A loop tyrosine, flanked by charged and hydrophobic helical surfaces, marks the binding site on this target, a GSKIP domain-containing protein from Serendipita. The binder is a helical minibinder of 79 residues.

Target sequence: MAAASTENFYKAELNRTMRENAFGLKSWTMIPASSTADELHSAVVRVELLEGMTVYIRLTYVGYEIIADPSTQESQSPQMEISESLDELLRALSPAFNQAYTEKLMTRLNRVLVH

Starting binder: SEEEEEELVEELEEILERLEELLKRFEENGNFDEEEFREIRREFGRALRKFMRDLPDSKNRKLENLFARIRSIFEAIIA

Co-folded model of the target and the binder:
Amino acid sequence: MAAASTENFYKAELNRTMRENAFGLKSWTMIPASSTADELHSAVVRVELLEGMTVYIRLTYVGYEIIADPSTQESQSPQMEISESLDELLRALSPAFNQAYTEKLMTRLNRVLVH
Amino acid sequence: SEEEEEELVEELEEILERLEELLKRFEENGNFDEEEFREIRREFGRALRKFMRDLPDSKNRKLENLFARIRSIFEAIIA
Repeated sequence: MAAASTENFYKAELNRTMRENAFGLKSWTMIPASSTADELHSAVVRVELLEGMTVYIRLTYVGYEIIADPSTQESQSPQMEISESLDELLRALSPAFNQAYTEKLMTRLNRVLVH
Repeated sequence: SEEEEEELVEELEEILERLEELLKRFEENGNFDEEEFREIRREFGRALRKFMRDLPDSKNRKLENLFARIRSIFEAIIA
């Protein structure tokens, strides 16, 4: 749950979209904001993929990007590709997620669009 | 500002129109254009981030209604 503040919409949005995409992931955990004031305009999540790999994803106003483990001091090997939606990033990153996403999409479309 | 709000409303109305047309075509001929759907989702993500960046204190009910309506359609498809 977000802290007492509603001003960090990035944290709330990242949490919401992670819950939507959890079906294709092993686990995920929001990373607590640092004490800097500028952290109100970003949010970070740690994600464990079904493939066994762990990645960190940051949401800012420019989009979603993979970043280095924030607990390391200076490791800056981020992929500089910005994704406009989380599911697009995860589908490109994780074949297992992509498969699960495709199956879910087809099932939902058949269920919702009746005629 | 009001100008920023109106620009975003227009962007969201375009997104909604494209999403509704995509679903209409799926209903008519059974073909779901996934590439168009992906583009619509990307544009919606961008619009939402513009709102969060530029208009975090906005109380514009039309914006809220458009976001909610588009989310509801996405939820029906993928959530």

Every structure here is predicted, and every binding outcome is inferred from those models without measurement. Each candidate makes mutations in the best binder so far, called the reference.

## Candidate 1

Problem: Compared with the reference, does the F37R, A76F, A79I version have improved binding?

Solution: No, predicted binding declines sharply. Binder Phe37 and Ala76 only graze the target, while Ala79 makes a backbone hydrogen bond to target Arg108. New charge or bulk may fit poorly here, but the candidate has no reliable pose to show which mutation matters.

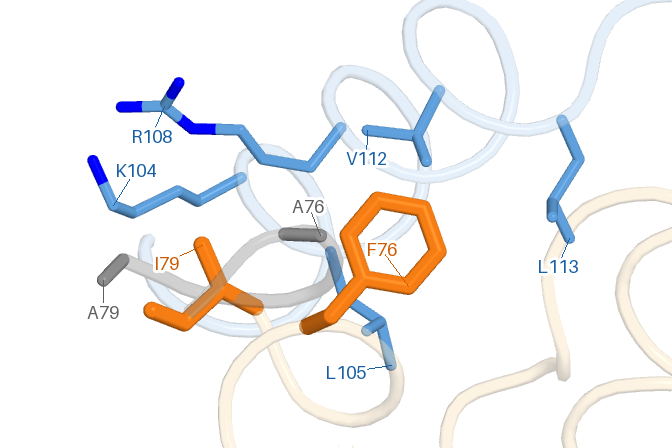
A76F and A79I are overlaid on the earlier pose near target Arg108 and Val112, with old side chains gray, new ones orange and target residues blue. Only one of the repeated predictions is pictured each time, with dashes for its possible hydrogen bonds; some don't hold up in repeat predictions, and the text doesn't count them.

## Candidate 2

Problem: Is the E27Q, M52R, R53I variant an improvement or a regression?

Solution: Neither; it is predicted to perform on par. Binder Gln27 reaches target Val112, and binder Ile53 rests against target Phe9, Tyr10 and Tyr61, while position 52 loses target Tyr10. The added packing brings no evident net benefit.

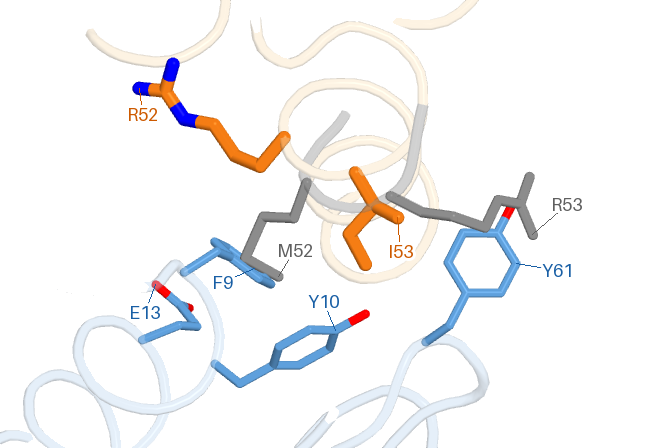
R53I and M52R appear with target Phe9, Tyr10 and Tyr61.

## Candidate 3

Problem: Does R25N weaken binding?

Solution: No, modelled binding looks unaffected. Neither side chain at this position in the binder's first helix keeps contact with the target, which probably explains the tolerance.

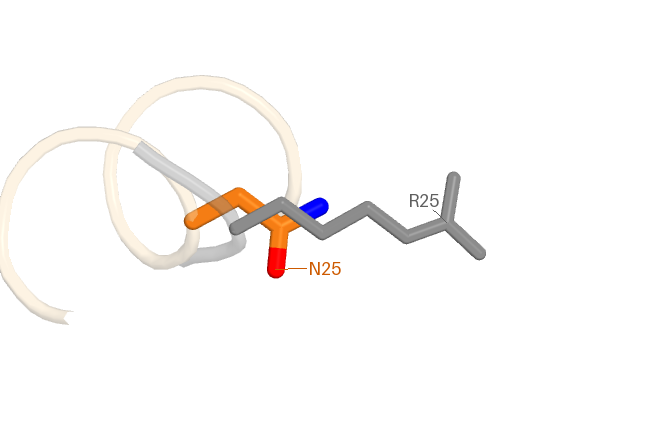
R25N is shown with no target residue close enough to draw.

## Candidate 4

Problem: Do E34R and R46Y improve on the reference?

Solution: No, computed binding falls steeply, with no dependable placement. In the reference, binder Glu34 forms a salt bridge with target Arg91, and binder Arg46 with target Glu84. The mutations remove both charge pairings, and binder Arg34 would likely repel target Arg91.

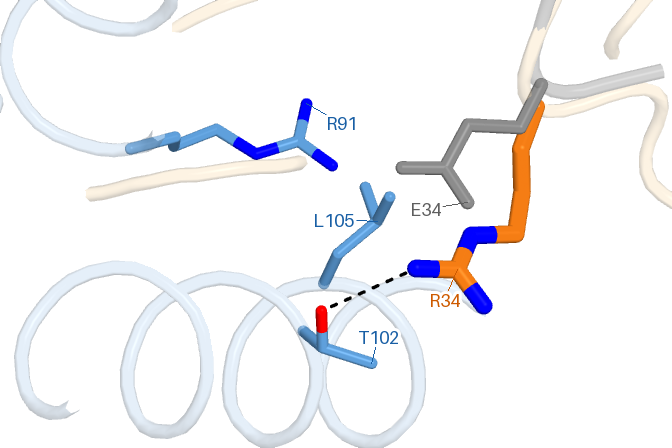
E34R appears with target Arg91, Thr102 and Leu105.

## Candidate 5

Problem: For binding, is the E27V, E34L, R49N variant a gain or a loss?

Solution: A large predicted loss, leaving the pose uncertain. Binder Arg49, in the second helix, hydrogen-bonds to the backbone of target Tyr61 and Glu84 and pairs with the latter's charge. Short, neutral asparagine is unlikely to do the same, though E34L also removes a salt bridge.

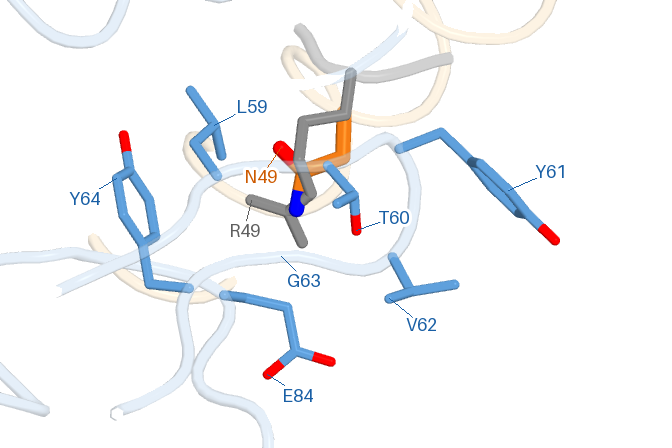
R49N is shown beside target Tyr61, Gly63 and Glu84.

## Candidate 6

Problem: Does A76Q weaken binding?

Solution: No, the prediction is about the same. Like alanine, glutamine in the binder's third helix only brushes target Arg108 and Val112, suggesting room for a longer side chain.

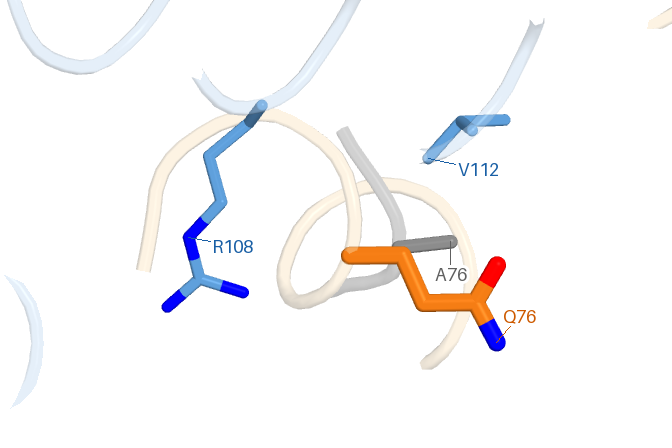
A76Q appears with target Arg108 and Val112.

## Candidate 7

Problem: Does the L23P, E34Q, R71I version bind better than the reference?

Solution: No, it is predicted to bind far worse, and no trustworthy complex emerges. Proline may distort the first helix where binder Leu23 meets target Leu113. The other mutations remove the charges that pair with target Arg91 and Glu13, so any of the three could contribute.

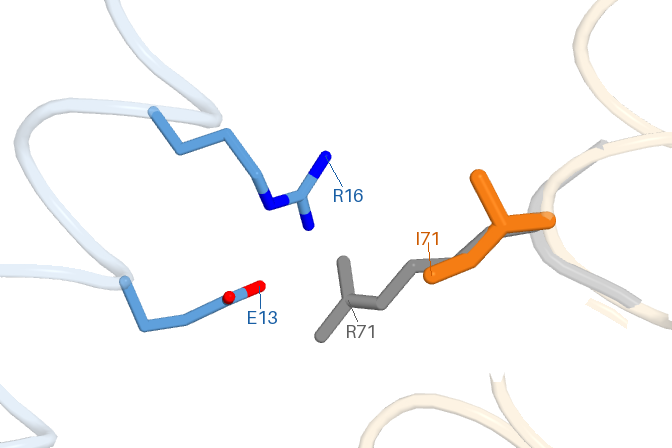
R71I is overlaid on the earlier pose beside target Glu13 and Arg16.

## Candidate 8

Problem: Is the F26W, F37M, R49E variant an improvement or a regression?

Solution: A severe computed regression, without a settled pose. R49E puts a negative charge where the binder faces target Glu84, plausibly turning attraction into repulsion. Enlarging binder Phe26 may also upset its fit against target Leu109 and Leu113.

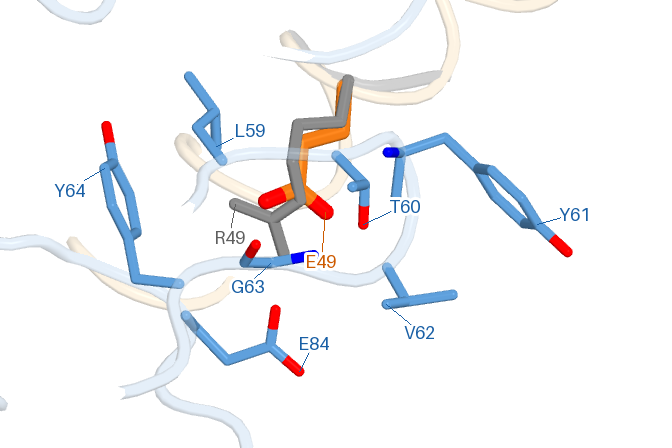
R49E is overlaid on the earlier pose near target Tyr61 and Glu84.

## Candidate 9

Problem: Does E75H weaken binding?

Solution: No, predicted binding holds level. Binder Glu75 sits near the like charge of target Glu20. Histidine instead lies against that glutamate, which also pairs with binder Arg71, yet this apparent relief yields no clear gain.

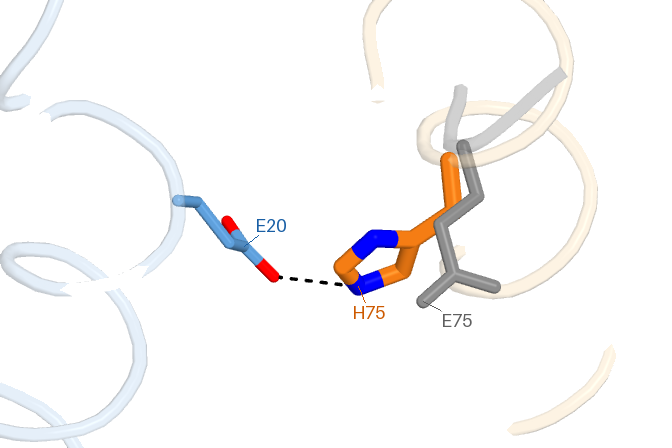
E75H is shown with target Glu20.

## Candidate 10

Problem: Compared with the reference, do R38Q and R53H improve binding?

Solution: Yes, predicted binding improves, and both mutations enter the reference. Binder Arg38 lies near the similarly positive target Arg91; glutamine removes that charge and hydrogen-bonds to target Tyr101. Binder His53 keeps the contact with target Tyr61. R38Q offers the readier explanation, but neither mutation is tested alone.

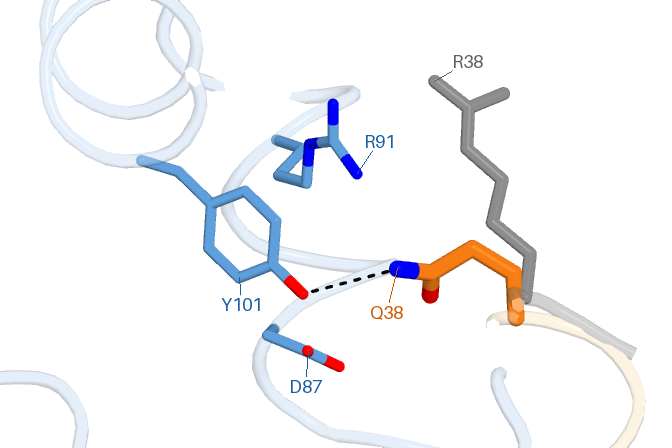
R38Q appears with target Asp87, Arg91 and Tyr101.

## Candidate 11

Problem: Is the F26M, R49Y, A79W variant a step forward or back?

Solution: A long step back in predicted binding, with no reliable docking. Tyrosine cannot reproduce the salt bridge from binder Arg49 to target Glu84. Losing the ring of binder Phe26 or adding bulk at the binder's end may contribute too.

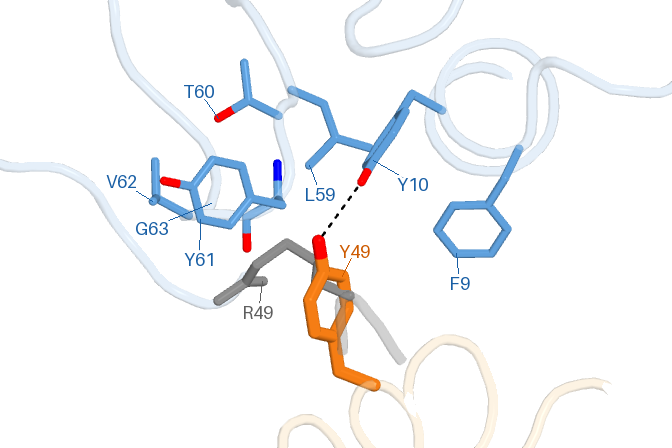
R49Y is shown with target Phe9, Tyr10 and Tyr61.

## Candidate 12

Problem: Does I40L weaken binding?

Solution: No, it strengthens modelled binding and joins the reference. Neither residue at this second-helix position steadily touches the target, so the contacts do not explain the gain. Altered packing within the binder is one possibility.

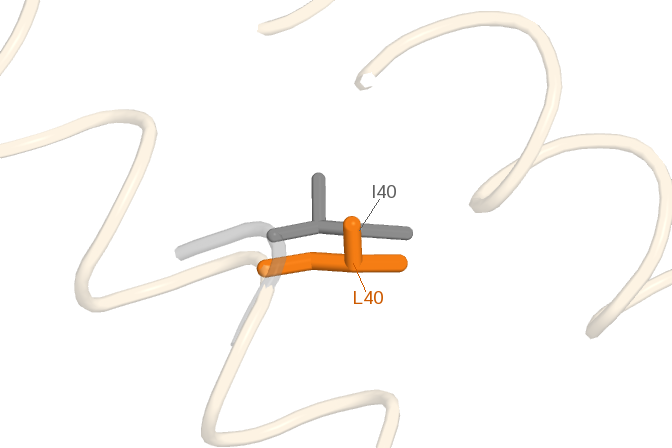
I40L is shown with no target residue near enough to draw.

## Candidate 13

Problem: Does the G45L, E75H, A76Q version have improved binding?

Solution: Yes, computed binding improves, and all three mutations carry forward. Binder Gly45 scarcely reaches target Glu84, whereas leucine settles against target Ser85 and may also steady the second helix. Binder His75 makes only glancing contact, and Gln76 retains a backbone hydrogen bond to target Arg108. E75H and A76Q each change little in the starting binder, which points toward G45L without isolating it.

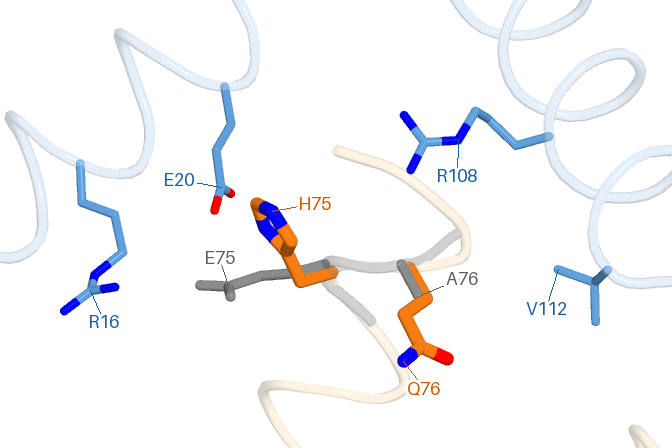
E75H and A76Q appear with target Arg16, Glu20, Arg108 and Val112.

## Candidate 14

Problem: Is R49S an improvement or a regression?

Solution: A large predicted regression. Serine just grazes target Tyr61, giving up arginine's hydrogen bonds to the target backbone, its salt bridge to target Glu84 and its packing. Binder Arg71 also loses target Glu13 and Arg16. This single mutation suggests that binder Arg49 anchors the wider interface.

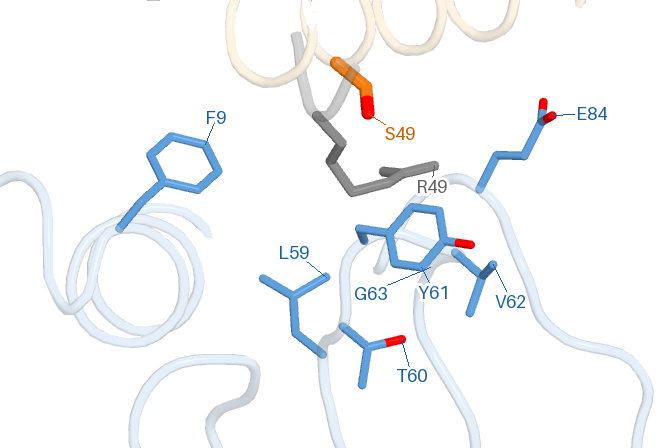
R49S is shown with target Phe9, Tyr61 and Glu84.

## Candidate 15

Problem: Does R41K weaken binding?

Solution: No, binding looks unaffected in the model. Lysine preserves the salt bridge from the binder's second helix to target Asp87, so either positive side chain seems to serve.

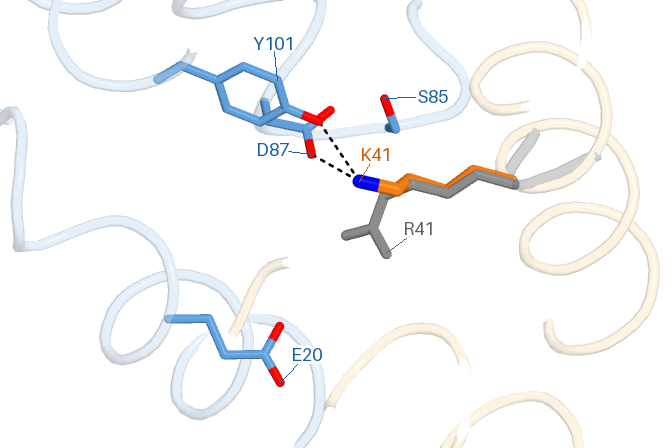
R41K appears with target Glu20, Ser85, Asp87 and Tyr101.

## Candidate 16

Problem: Do R41K and I77V together improve on the reference?

Solution: No, predicted binding is on a par. The bridge to target Asp87 persists. Binder Val77 touches target Leu109 more lightly than isoleucine does, while binder Phe32 gains contact with target Leu105, perhaps compensating.

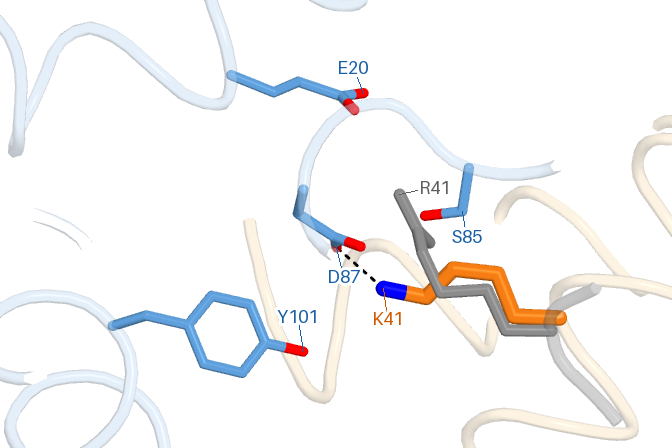
R41K is drawn among target Glu20, Ser85, Asp87 and Tyr101.

## Candidate 17

Problem: For binding, is the E27Q, L45W, I77L variant a gain or a loss?

Solution: A large computed loss. Binder Trp45 still meets target Ser85, and binder Gln27 adds a hydrogen bond to the backbone of target Val112. However, binder Leu77 only skims target Leu109, binder Arg49 leaves target Phe9, and binder Ile78 loses its backbone bond to target Lys104. The changed shapes may shift the fit, but no single cause is established.

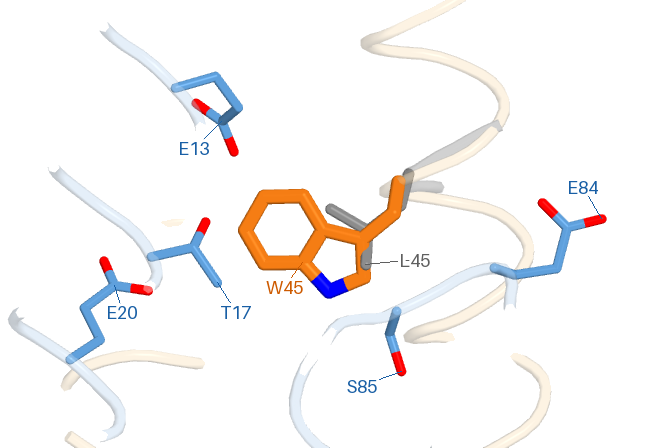
L45W appears with target Glu13, Glu20, Glu84 and Ser85.

## Candidate 18

Problem: Do F32Y and R71K weaken binding?

Solution: Yes, predicted binding drops greatly and the placement becomes uncertain. Binder Phe32, in a loop, rests on target Leu109, where an added hydroxyl may be unwelcome. Lysine keeps the charge of binder Arg71 but lacks its flat, branched end, which may suit target Glu13 and Arg16. Either mutation could be responsible.

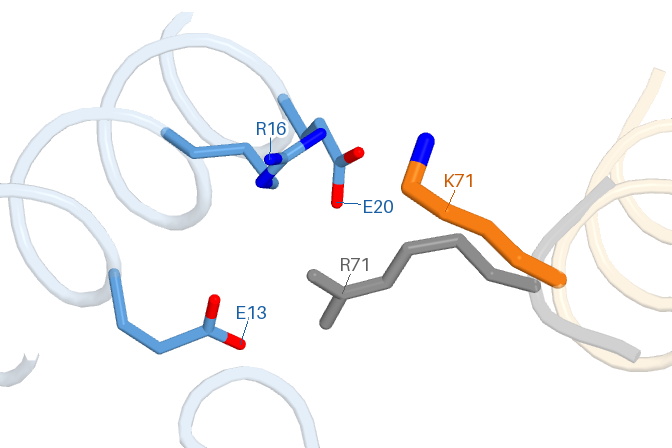
R71K is overlaid on the earlier pose near target Glu13, Arg16 and Glu20.

## Candidate 19

Problem: Compared with the reference, does M52N improve binding?

Solution: No, modelled binding is on a par. Asparagine touches target Phe9 as methionine does, suggesting that this second-helix position need not be hydrophobic.

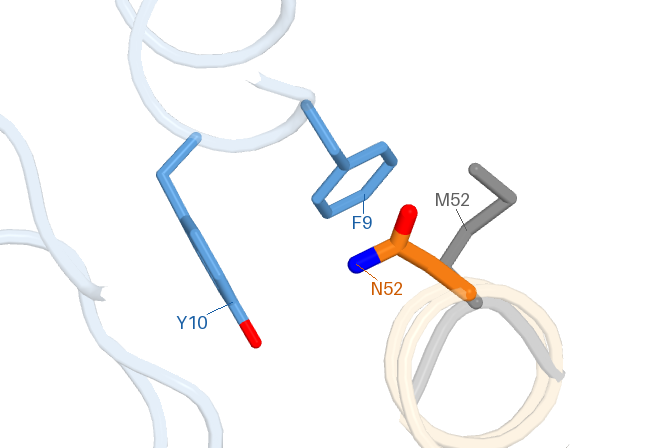
M52N is shown with target Phe9 and Tyr10.

## What the target wants

The best design is candidate 13, carrying R38Q, I40L, G45L, R53H, E75H and A76Q. It is predicted to bind far better than the start, with a confidently modelled interface.

Final binder: SEEEEEELVEELEEILERLEELLKRFEENGNFDEEEFQELRREFLRALRKFMHDLPDSKNRKLENLFARIRSIFHQIIA

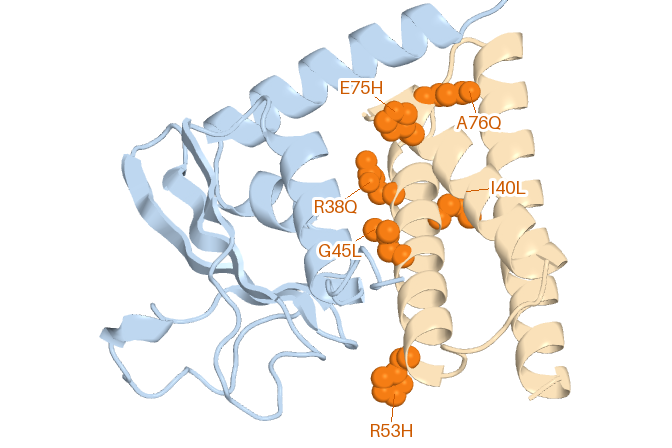
The final complex shows the target in pale blue and the binder in pale orange, with side chains that differ from the start as orange spheres.

The predictions most clearly favor arginine at binder position 49, where its length, charge and hydrogen bonds suit target Tyr61 and Glu84. They also favor keeping complementary charges: binder Glu34 against target Arg91, binder Arg42 and Arg46 against target Glu88 and Glu84, binder Arg71 against target Glu13, and arginine or lysine at binder position 41 against target Asp87. Binder Phe26, Phe32 and Ile77 supply hydrophobic cover around target Leu109. Most of these preferences rest on contacts or combined mutations.

The designs with better predicted binding have neutral glutamine at binder position 38 and leucine at 40 and 45, while positions 25, 52, 53 and 75 tolerate the changes tried. The predictions argue against replacing binder Arg49 and, less directly, against breaking the charge pairs above, putting proline in a helix or adding bulky aromatics at binder positions 45, 76 and 79.